Changing a minibinder against the archaeal UPF0310 protein ENG66_05495

The binder covers a surface of ENG66_05495, an archaeal UPF0310 protein, that is made mostly of loops. Arginines from two stretches of the chain cluster there, with a tyrosine, a glutamine and an asparagine to one side and a glutamate and a lysine to the other. All structures and outcomes here are computed predictions, and none has been tested experimentally.

Target sequence: MDYWLCVTNQDNWRVVVSRGIWGVSERFRRSIELVKPGDKLVFYLVQEKHEGELVPSRVVGVMSVVSEPFVDKRKIFKPAGSAGEEIFPYRVRVKKELIPKGWVEFKPLVDKLKFIKNKQYWTGALRRAMVKIPKEDYELLVQELKKVS

Starting binder sequence: QKEYFTKEELDALEDEMEELADEMYDNGANNPQALILGEQLDKVIDEVAKVRAYLEEHPDKKSKKYKKQLKKLNKLIARYYQLKAEYYLLMAQ

Modelled complex:
Amino acid sequence: MDYWLCVTNQDNWRVVVSRGIWGVSERFRRSIELVKPGDKLVFYLVQEKHEGELVPSRVVGVMSVVSEPFVDKRKIFKPAGSAGEEIFPYRVRVKKELIPKGWVEFKPLVDKLKFIKNKQYWTGALRRAMVKIPKEDYELLVQELKKVS
Amino acid sequence: QKEYFTKEELDALEDEMEELADEMYDNGANNPQALILGEQLDKVIDEVAKVRAYLEEHPDKKSKKYKKQLKKLNKLIARYYQLKAEYYLLMAQ
Repeated sequence: MDYWLCVTNQDNWRVVVSRGIWGVSERFRRSIELVKPGDKLVFYLVQEKHEGELVPSRVVGVMSVVSEPFVDKRKIFKPAGSAGEEIFPYRVRVKKELIPKGWVEFKPLVDKLKFIKNKQYWTGALRRAMVKIPKEDYELLVQELKKVS
Repeated sequence: QKEYFTKEELDALEDEMEELADEMYDNGANNPQALILGEQLDKVIDEVAKVRAYLEEHPDKKSKKYKKQLKKLNKLIARYYQLKAEYYLLMAQ
């Protein structure tokens, strides 16, 4: 069983929750191809502005993987950034495991997370759409998510 | 000189690029120039993936667009080696 941190935004997190599908671009194809049924995905959302207010980088939930990786070019995700349409065609099916009422601000956890080696420039550890994390880091994030349930 | 890479060679090269970018970001705490190189390499990795996806979906090697994308891929790989060299010189200071 492997544990993954998945980086997305609020709009695409809504898609993950509503459609039960997580998807990545070609750059991360070989990462998602390592994902197996039973793996756990912890979702991290980038800092965003919502209605003029800054919402910080945050952890929002856990999904369990329930399919093998597959390719699907149907447009279900919203484009992220300036580069035009992104389909995110390399996908897995997921089901809800833990989706609390609140969310956990990420920055205060950085010093405790082993997968983050550069504590001062910790955003570098989140430059990938998916990163495998140690079980200990997964358990810490789950504990924090339960506190805001 | 090398005009074509196998799928396995390109996969290994992308893995090397990602590992080097990880290292550049990790060293950015003590060297801001390493962070700048890491951001530049991250963009190269994105573009390599896009060009590779195009070449895999459009295998007509005789078309002008295929040849143009292959040239772009080779330029991106050359850019990677420039960034790698700059990084090692930086870390040797």

The 93-residue binder faces this surface with its first two helices. Each round changes a few binder residues in the running best, initially the starting design, and is compared with it. Changes carry forward only when they improve the prediction.

1. Glu18Met/Glu57Asp changes a helix 1 glutamate that forms salt bridges with target Arg27, Arg127 and Arg128, and a helix 2 glutamate paired with target Lys73. Predicted binding is reduced. Asp57 keeps its bridge, while Met18 only rests against target Phe28 and Arg128. Losing a polar partner for the arginines is the likelier cause.

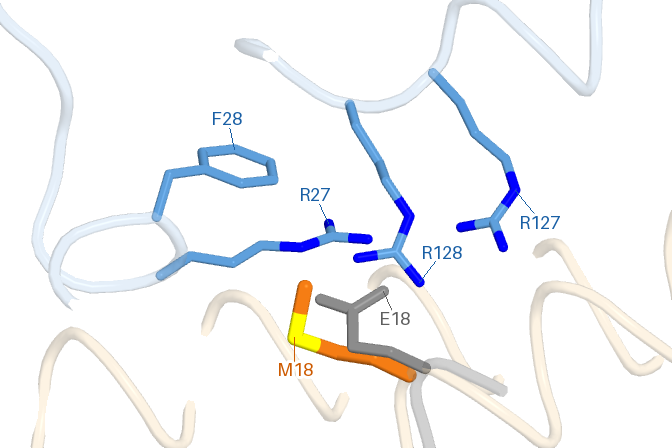
Glu18Met beside target Arg27, Phe28, Arg127 and Arg128, with the old side chain gray, the new one orange and target residues blue. Dashes in these pictures mark polar contacts in a single prediction; only those that persist from model to model count as bonds in the text.

2. Glu18Asp/Gly28Asn/Glu56Asp shortens the same Glu18, replaces a glycine that grazes target Asn118 and Tyr121, and shortens a glutamate that bridges to target Arg29 near Glu26. Predicted binding is essentially unchanged. Asp18 still pairs with target Arg27 and Arg128, which may suffice, and Asn28 makes little contact. Asp56 loses its bridge without an evident net cost.

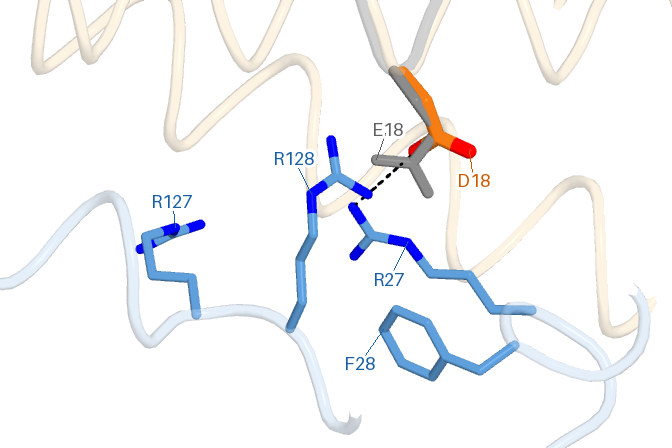
Glu18Asp with target Arg27, Phe28, Arg127 and Arg128.

3. Gly28His/Ala49Gln enlarges that glycine and a helix 2 alanine lying against target Glu26 and Arg27. Computed binding goes down. The binder cannot be placed reliably, so its new contacts are unknown, and crowding at position 49 is only a possibility.

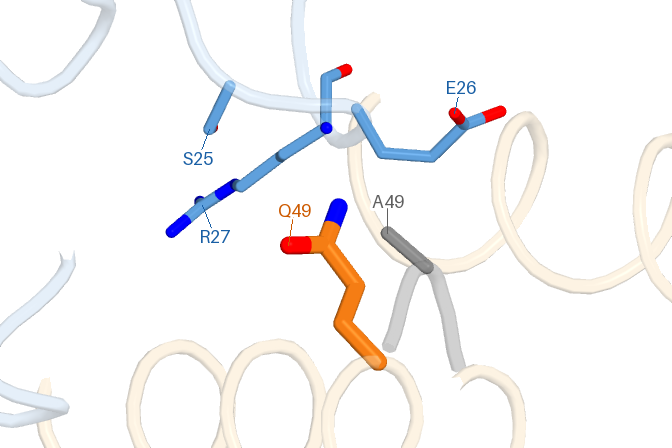
Ala49Gln with target Ser25, Glu26 and Arg27.

4. Glu18Asp/Asp42Pro alters two acids that both bridge to target Arg27 and Arg127. Predicted affinity is lower. Pro42 hardly reaches the target, Asp18 bridges only to Arg27, and binder Asp22 loses target Arg127. Since Asp18 is tolerated in round 2, suspicion falls on proline, which removes a charge and can distort helix 2.

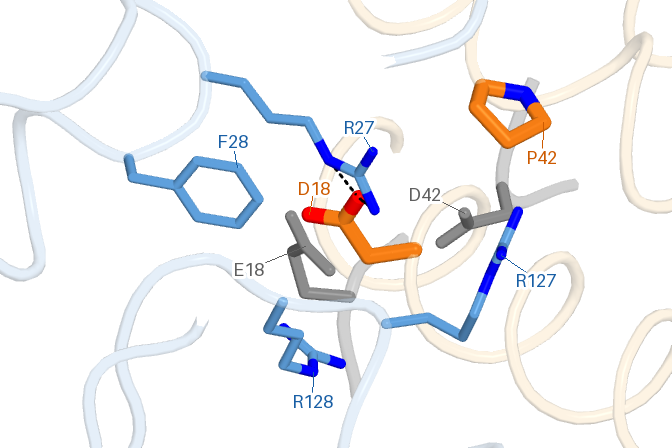
Glu18Asp/Asp42Pro with target Arg27, Phe28, Arg127 and Arg128.

5. Asp22His/Ala29Lys replaces two helix 1 residues, an acid paired with target Arg127 and Arg128 and an alanine against target Gln120 and Tyr121. The pair is predicted to weaken binding greatly. No dependable bound arrangement emerges. Removing an acid and adding a lysine plausibly suits this positive surface poorly.

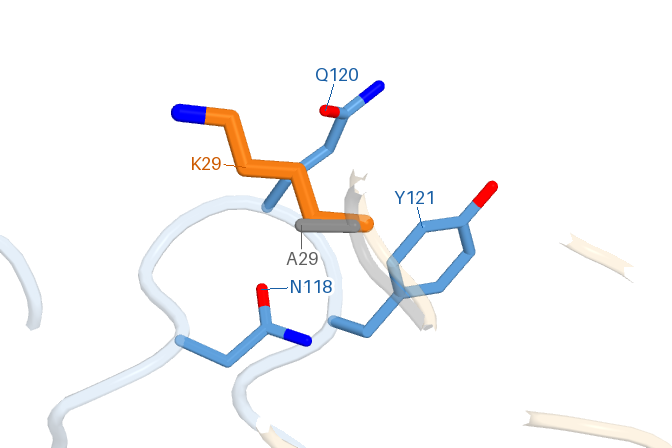
Ala29Lys, laid onto the earlier design's pose, with target Asn118, Gln120 and Tyr121.

6. Ala21Val/Val51Ala changes a helix 1 alanine that brushes target Arg127 and a helix 2 valine with no consistent target contact. Predicted binding is improved, and this becomes the running best. Val21 lightly touches target Arg27, Arg127 and Arg128, while Ala51 stays out of contact. Binder Asp26 gains target Lys117, and binder Glu18 gives up target Arg127 while adding a backbone hydrogen bond with Arg128. Valine may fill space beside the arginines, but neither change is tested alone.

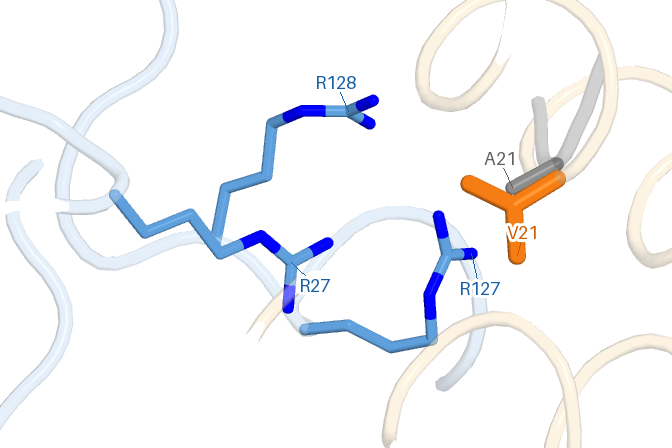
Ala21Val with target Arg27, Arg127 and Arg128.

7. Glu18Asp/Asp46Ala/Ala49Leu changes three neighbors of target Arg27: two acids that bridge to it and the alanine beside it. Computed binding goes down sharply. Asp18 keeps both salt bridges, but Ala46 loses contact and Leu49 touches only Arg27. Binder Ala53 and Glu56 also part from target Glu26 and Arg29, respectively. The missing acid and the added bulk probably both matter.

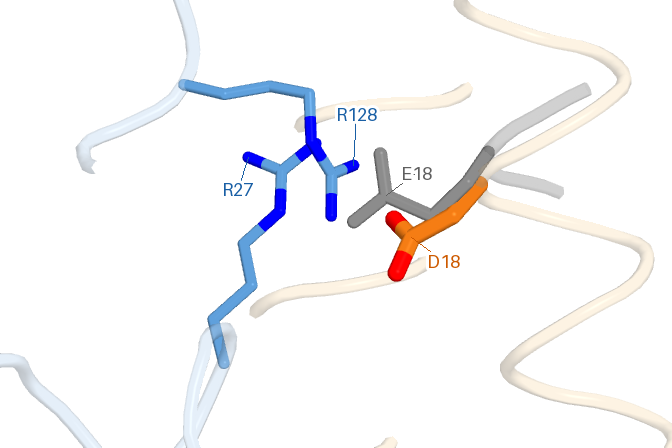
Glu18Asp with target Arg27 and Arg128.

8. Asp42Phe/Glu57Lys replaces the helix 2 acids that pair with target Arg27 and Arg127 and with target Lys73. The variant comes out far behind in the prediction. Its placement is too uncertain for reading contacts, but neither new residue could keep those bridges, and Lys57 might repel the target lysine.

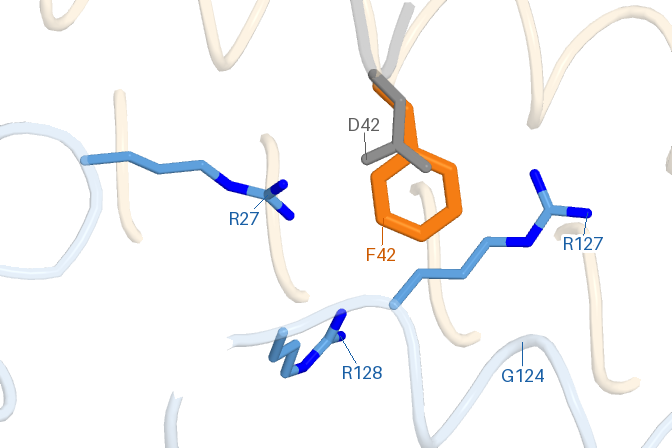
Asp42Phe with target Arg27, Gly124, Arg127 and Arg128.

9. Ala49Leu/Lys50Phe changes the alanine against target Glu26 and Arg27 and a lysine that skims target Ala83. Predicted affinity is much lower. Leu49 retains only Arg27, and Phe50 finds no lasting partner. Binder Ala53 and Glu56 lose the same contacts as in round 7, suggesting that leucine props this end of helix 2 away from the target.

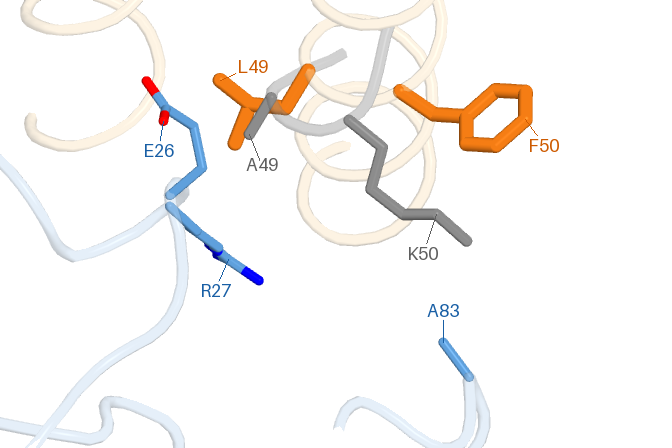
Ala49Leu/Lys50Phe with target Glu26, Arg27 and Ala83.

10. Phe5Tyr/Ala29Gly/Leu83Ile trims the alanine resting on target Gln120 and changes a loop residue and a helix 3 residue, neither in regular contact with the target. Computed binding goes up substantially, making this the running best. Gly29 only grazes target Tyr121, and Tyr5 and Ile83 remain off the interface. Binder Glu56 no longer sits close to target Glu26, which may ease repulsion, but the contacts do not explain so large a gain.

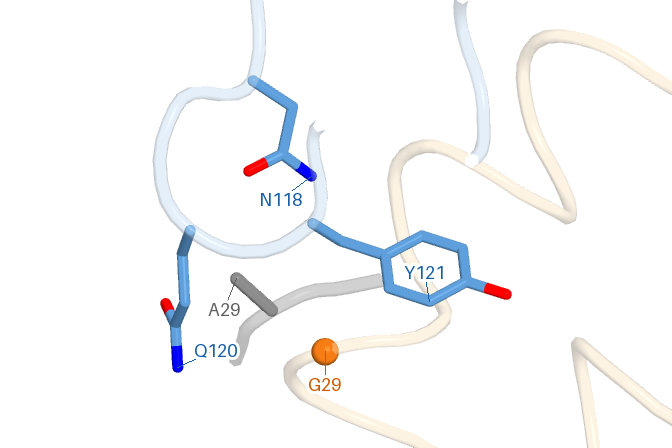
Ala29Gly with target Asn118, Gln120 and Tyr121.

11. Glu18Phe/Ala53Ser replaces the glutamate bridging target Arg27 and Arg128 and a helix 2 alanine just touching target Glu26 and Tyr90. Predicted binding is greatly reduced. Ser53 gains a hydrogen bond to target Glu26, while Phe18 lies against target Arg27 and Phe28. As in round 1, a nonpolar side chain among the arginines is the likely problem.

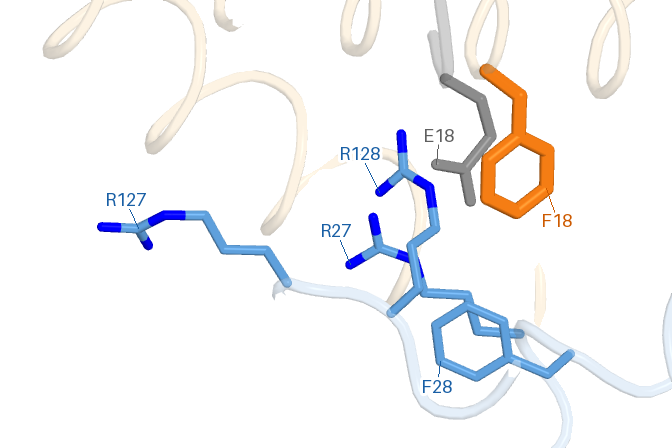
Glu18Phe with target Arg27, Phe28, Arg127 and Arg128.

12. Glu18Asp/Asp22Glu/Tyr25Gln changes two acids paired with target Arg128 and the helix 1 tyrosine covering target Tyr121, Gly124 and Arg127. Predicted affinity is far lower. Glu22 keeps its bridge, Asp18 holds only target Arg27, and Gln25 hydrogen bonds with target Asn118, Gly124 and Arg128. These bonds apparently cannot make up for the lost ring packing and the lost bridge.

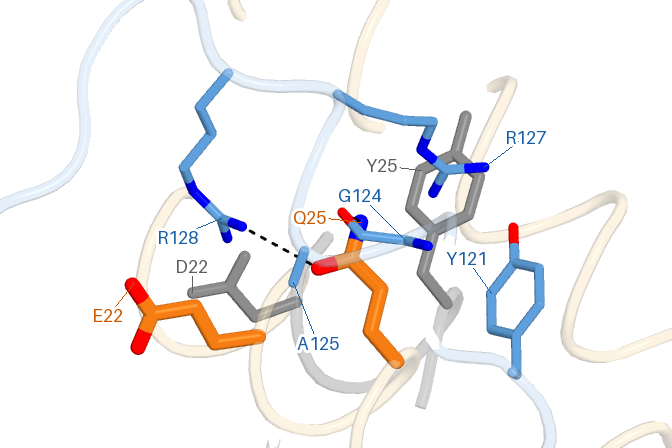
Asp22Glu/Tyr25Gln with target Tyr121, Gly124, Arg127 and Arg128.

13. Glu18Gln/Tyr25Trp neutralizes the acid between target Arg27 and Arg128 and enlarges the ring over target Tyr121, Gly124 and Arg127. Computed binding stays about level, so neither change is kept. Gln18 hydrogen bonds to target Arg27, and Trp25 covers target Gly124 and Arg127. Binder Glu39 gains a bridge to target Arg127, which may help compensate. Position 18 seems able to do without charge here while it stays polar.

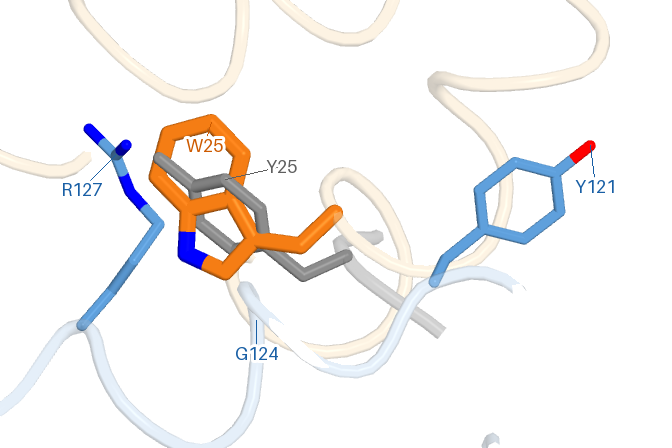
Tyr25Trp with target Tyr121, Gly124 and Arg127.

14. Tyr25Met/Asp46Ala/Arg52Lys changes that same tyrosine, an acid paired with target Arg27, and an arginine near the like charge of target Arg30. The variant comes out behind in the prediction. Met25 still meets target Tyr121 and Arg127, while Ala46 and Lys52 make only faint contact. The bridge lost at position 46, as in round 7, is a likely cause, though the missing ring may contribute.

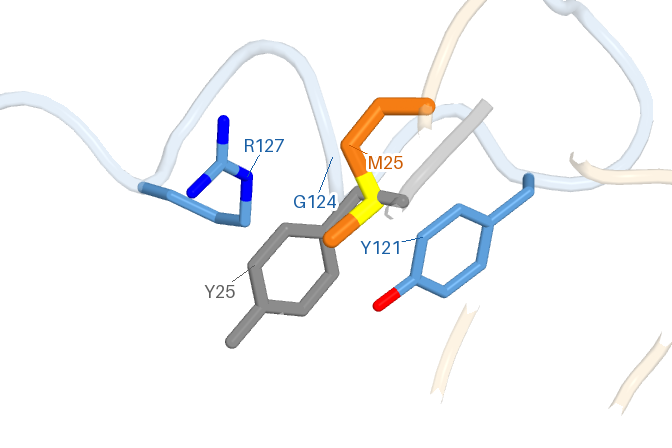
Tyr25Met with target Tyr121, Gly124 and Arg127.

15. Ile45Lys/Asp46Tyr replaces the helix 2 isoleucine lying against target Arg27 and the neighboring acid that bridges to it. Together they are predicted to weaken binding markedly. Lys45 hydrogen bonds to that arginine's backbone, and Tyr46 rests on the arginine and bonds to target Glu85. However, binder Glu18 and Ala49 lose their hold on Arg27, whose surroundings have probably become too positive and crowded.

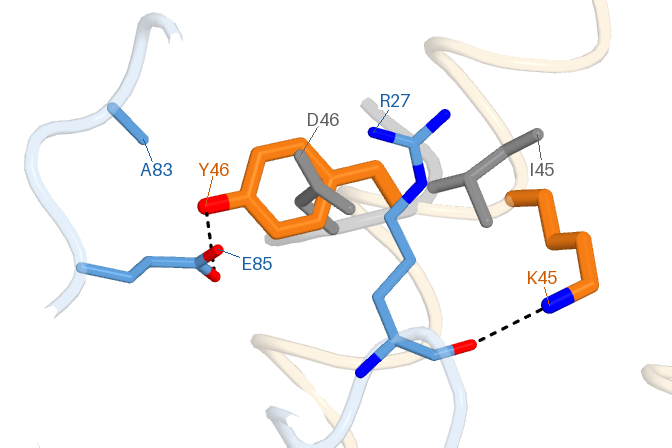
Ile45Lys/Asp46Tyr with target Arg27, Ala83 and Glu85.

16. Leu35Phe/Lys50Gln/Glu57Asp changes helix 2 residues that contact target Tyr121, Glu26 and Lys73, respectively. Predicted binding is reduced. Phe35 and Asp57 keep their partners, while Gln50 switches to a hydrogen bond with target Glu85. Losing a positive charge beside target Glu26 may matter, but the contacts give no clear explanation.

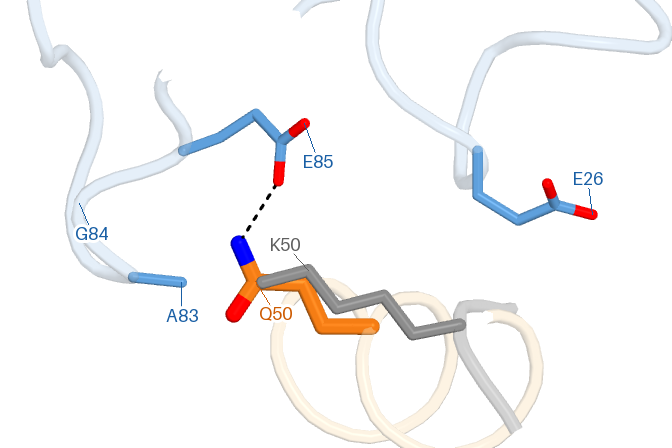
Lys50Gln with target Glu26, Ala83, Gly84 and Glu85.

The best design overall comes from round 10 and carries Phe5Tyr/Ala21Val/Ala29Gly/Val51Ala/Leu83Ile. Its interface is modelled with confidence, and its predicted binding is greatly improved over the start.

Final binder sequence: QKEYYTKEELDALEDEMEELVDEMYDNGGNNPQALILGEQLDKVIDEVAKARAYLEEHPDKKSKKYKKQLKKLNKLIARYYQIKAEYYLLMAQ

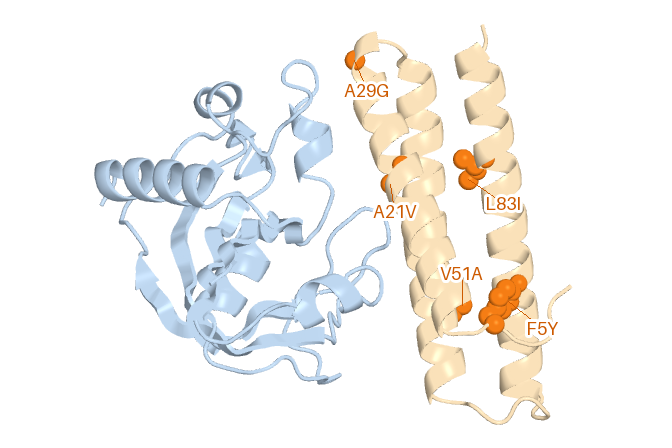
The final complex, with the target pale blue, the binder pale orange and side chains that differ from the start as orange spheres.

Against this target, the predictions favor an acidic helical face. Binder Glu18, Asp42 and Asp46 surround target Arg27, with Asp42 also reaching target Arg127, and Glu18 and Asp22 holding target Arg128. Position 18 tolerates aspartate or glutamine in some combinations. Farther out, binder Asp11, Glu14 and Asp15, never varied, pair with target Arg30, while binder Glu56 and Glu57 pair with target Arg29 and Lys73.

Among these charges, the predictions favor an aromatic ring at binder position 25, a small residue at 49, and keeping the nonpolar Leu35 and Ile45. Val21 and Gly29 belong to favored combinations, though neither earns credit alone. The binder changes to avoid, all inferred from combinations, are nonpolar residues at 18, loss of the acids at 22, 42 or 46, bulk at 49, and lysine at 29, 45 or 57. In these predictions, extra hydrogen bonds seldom make up for disturbing the partners of the target's arginines.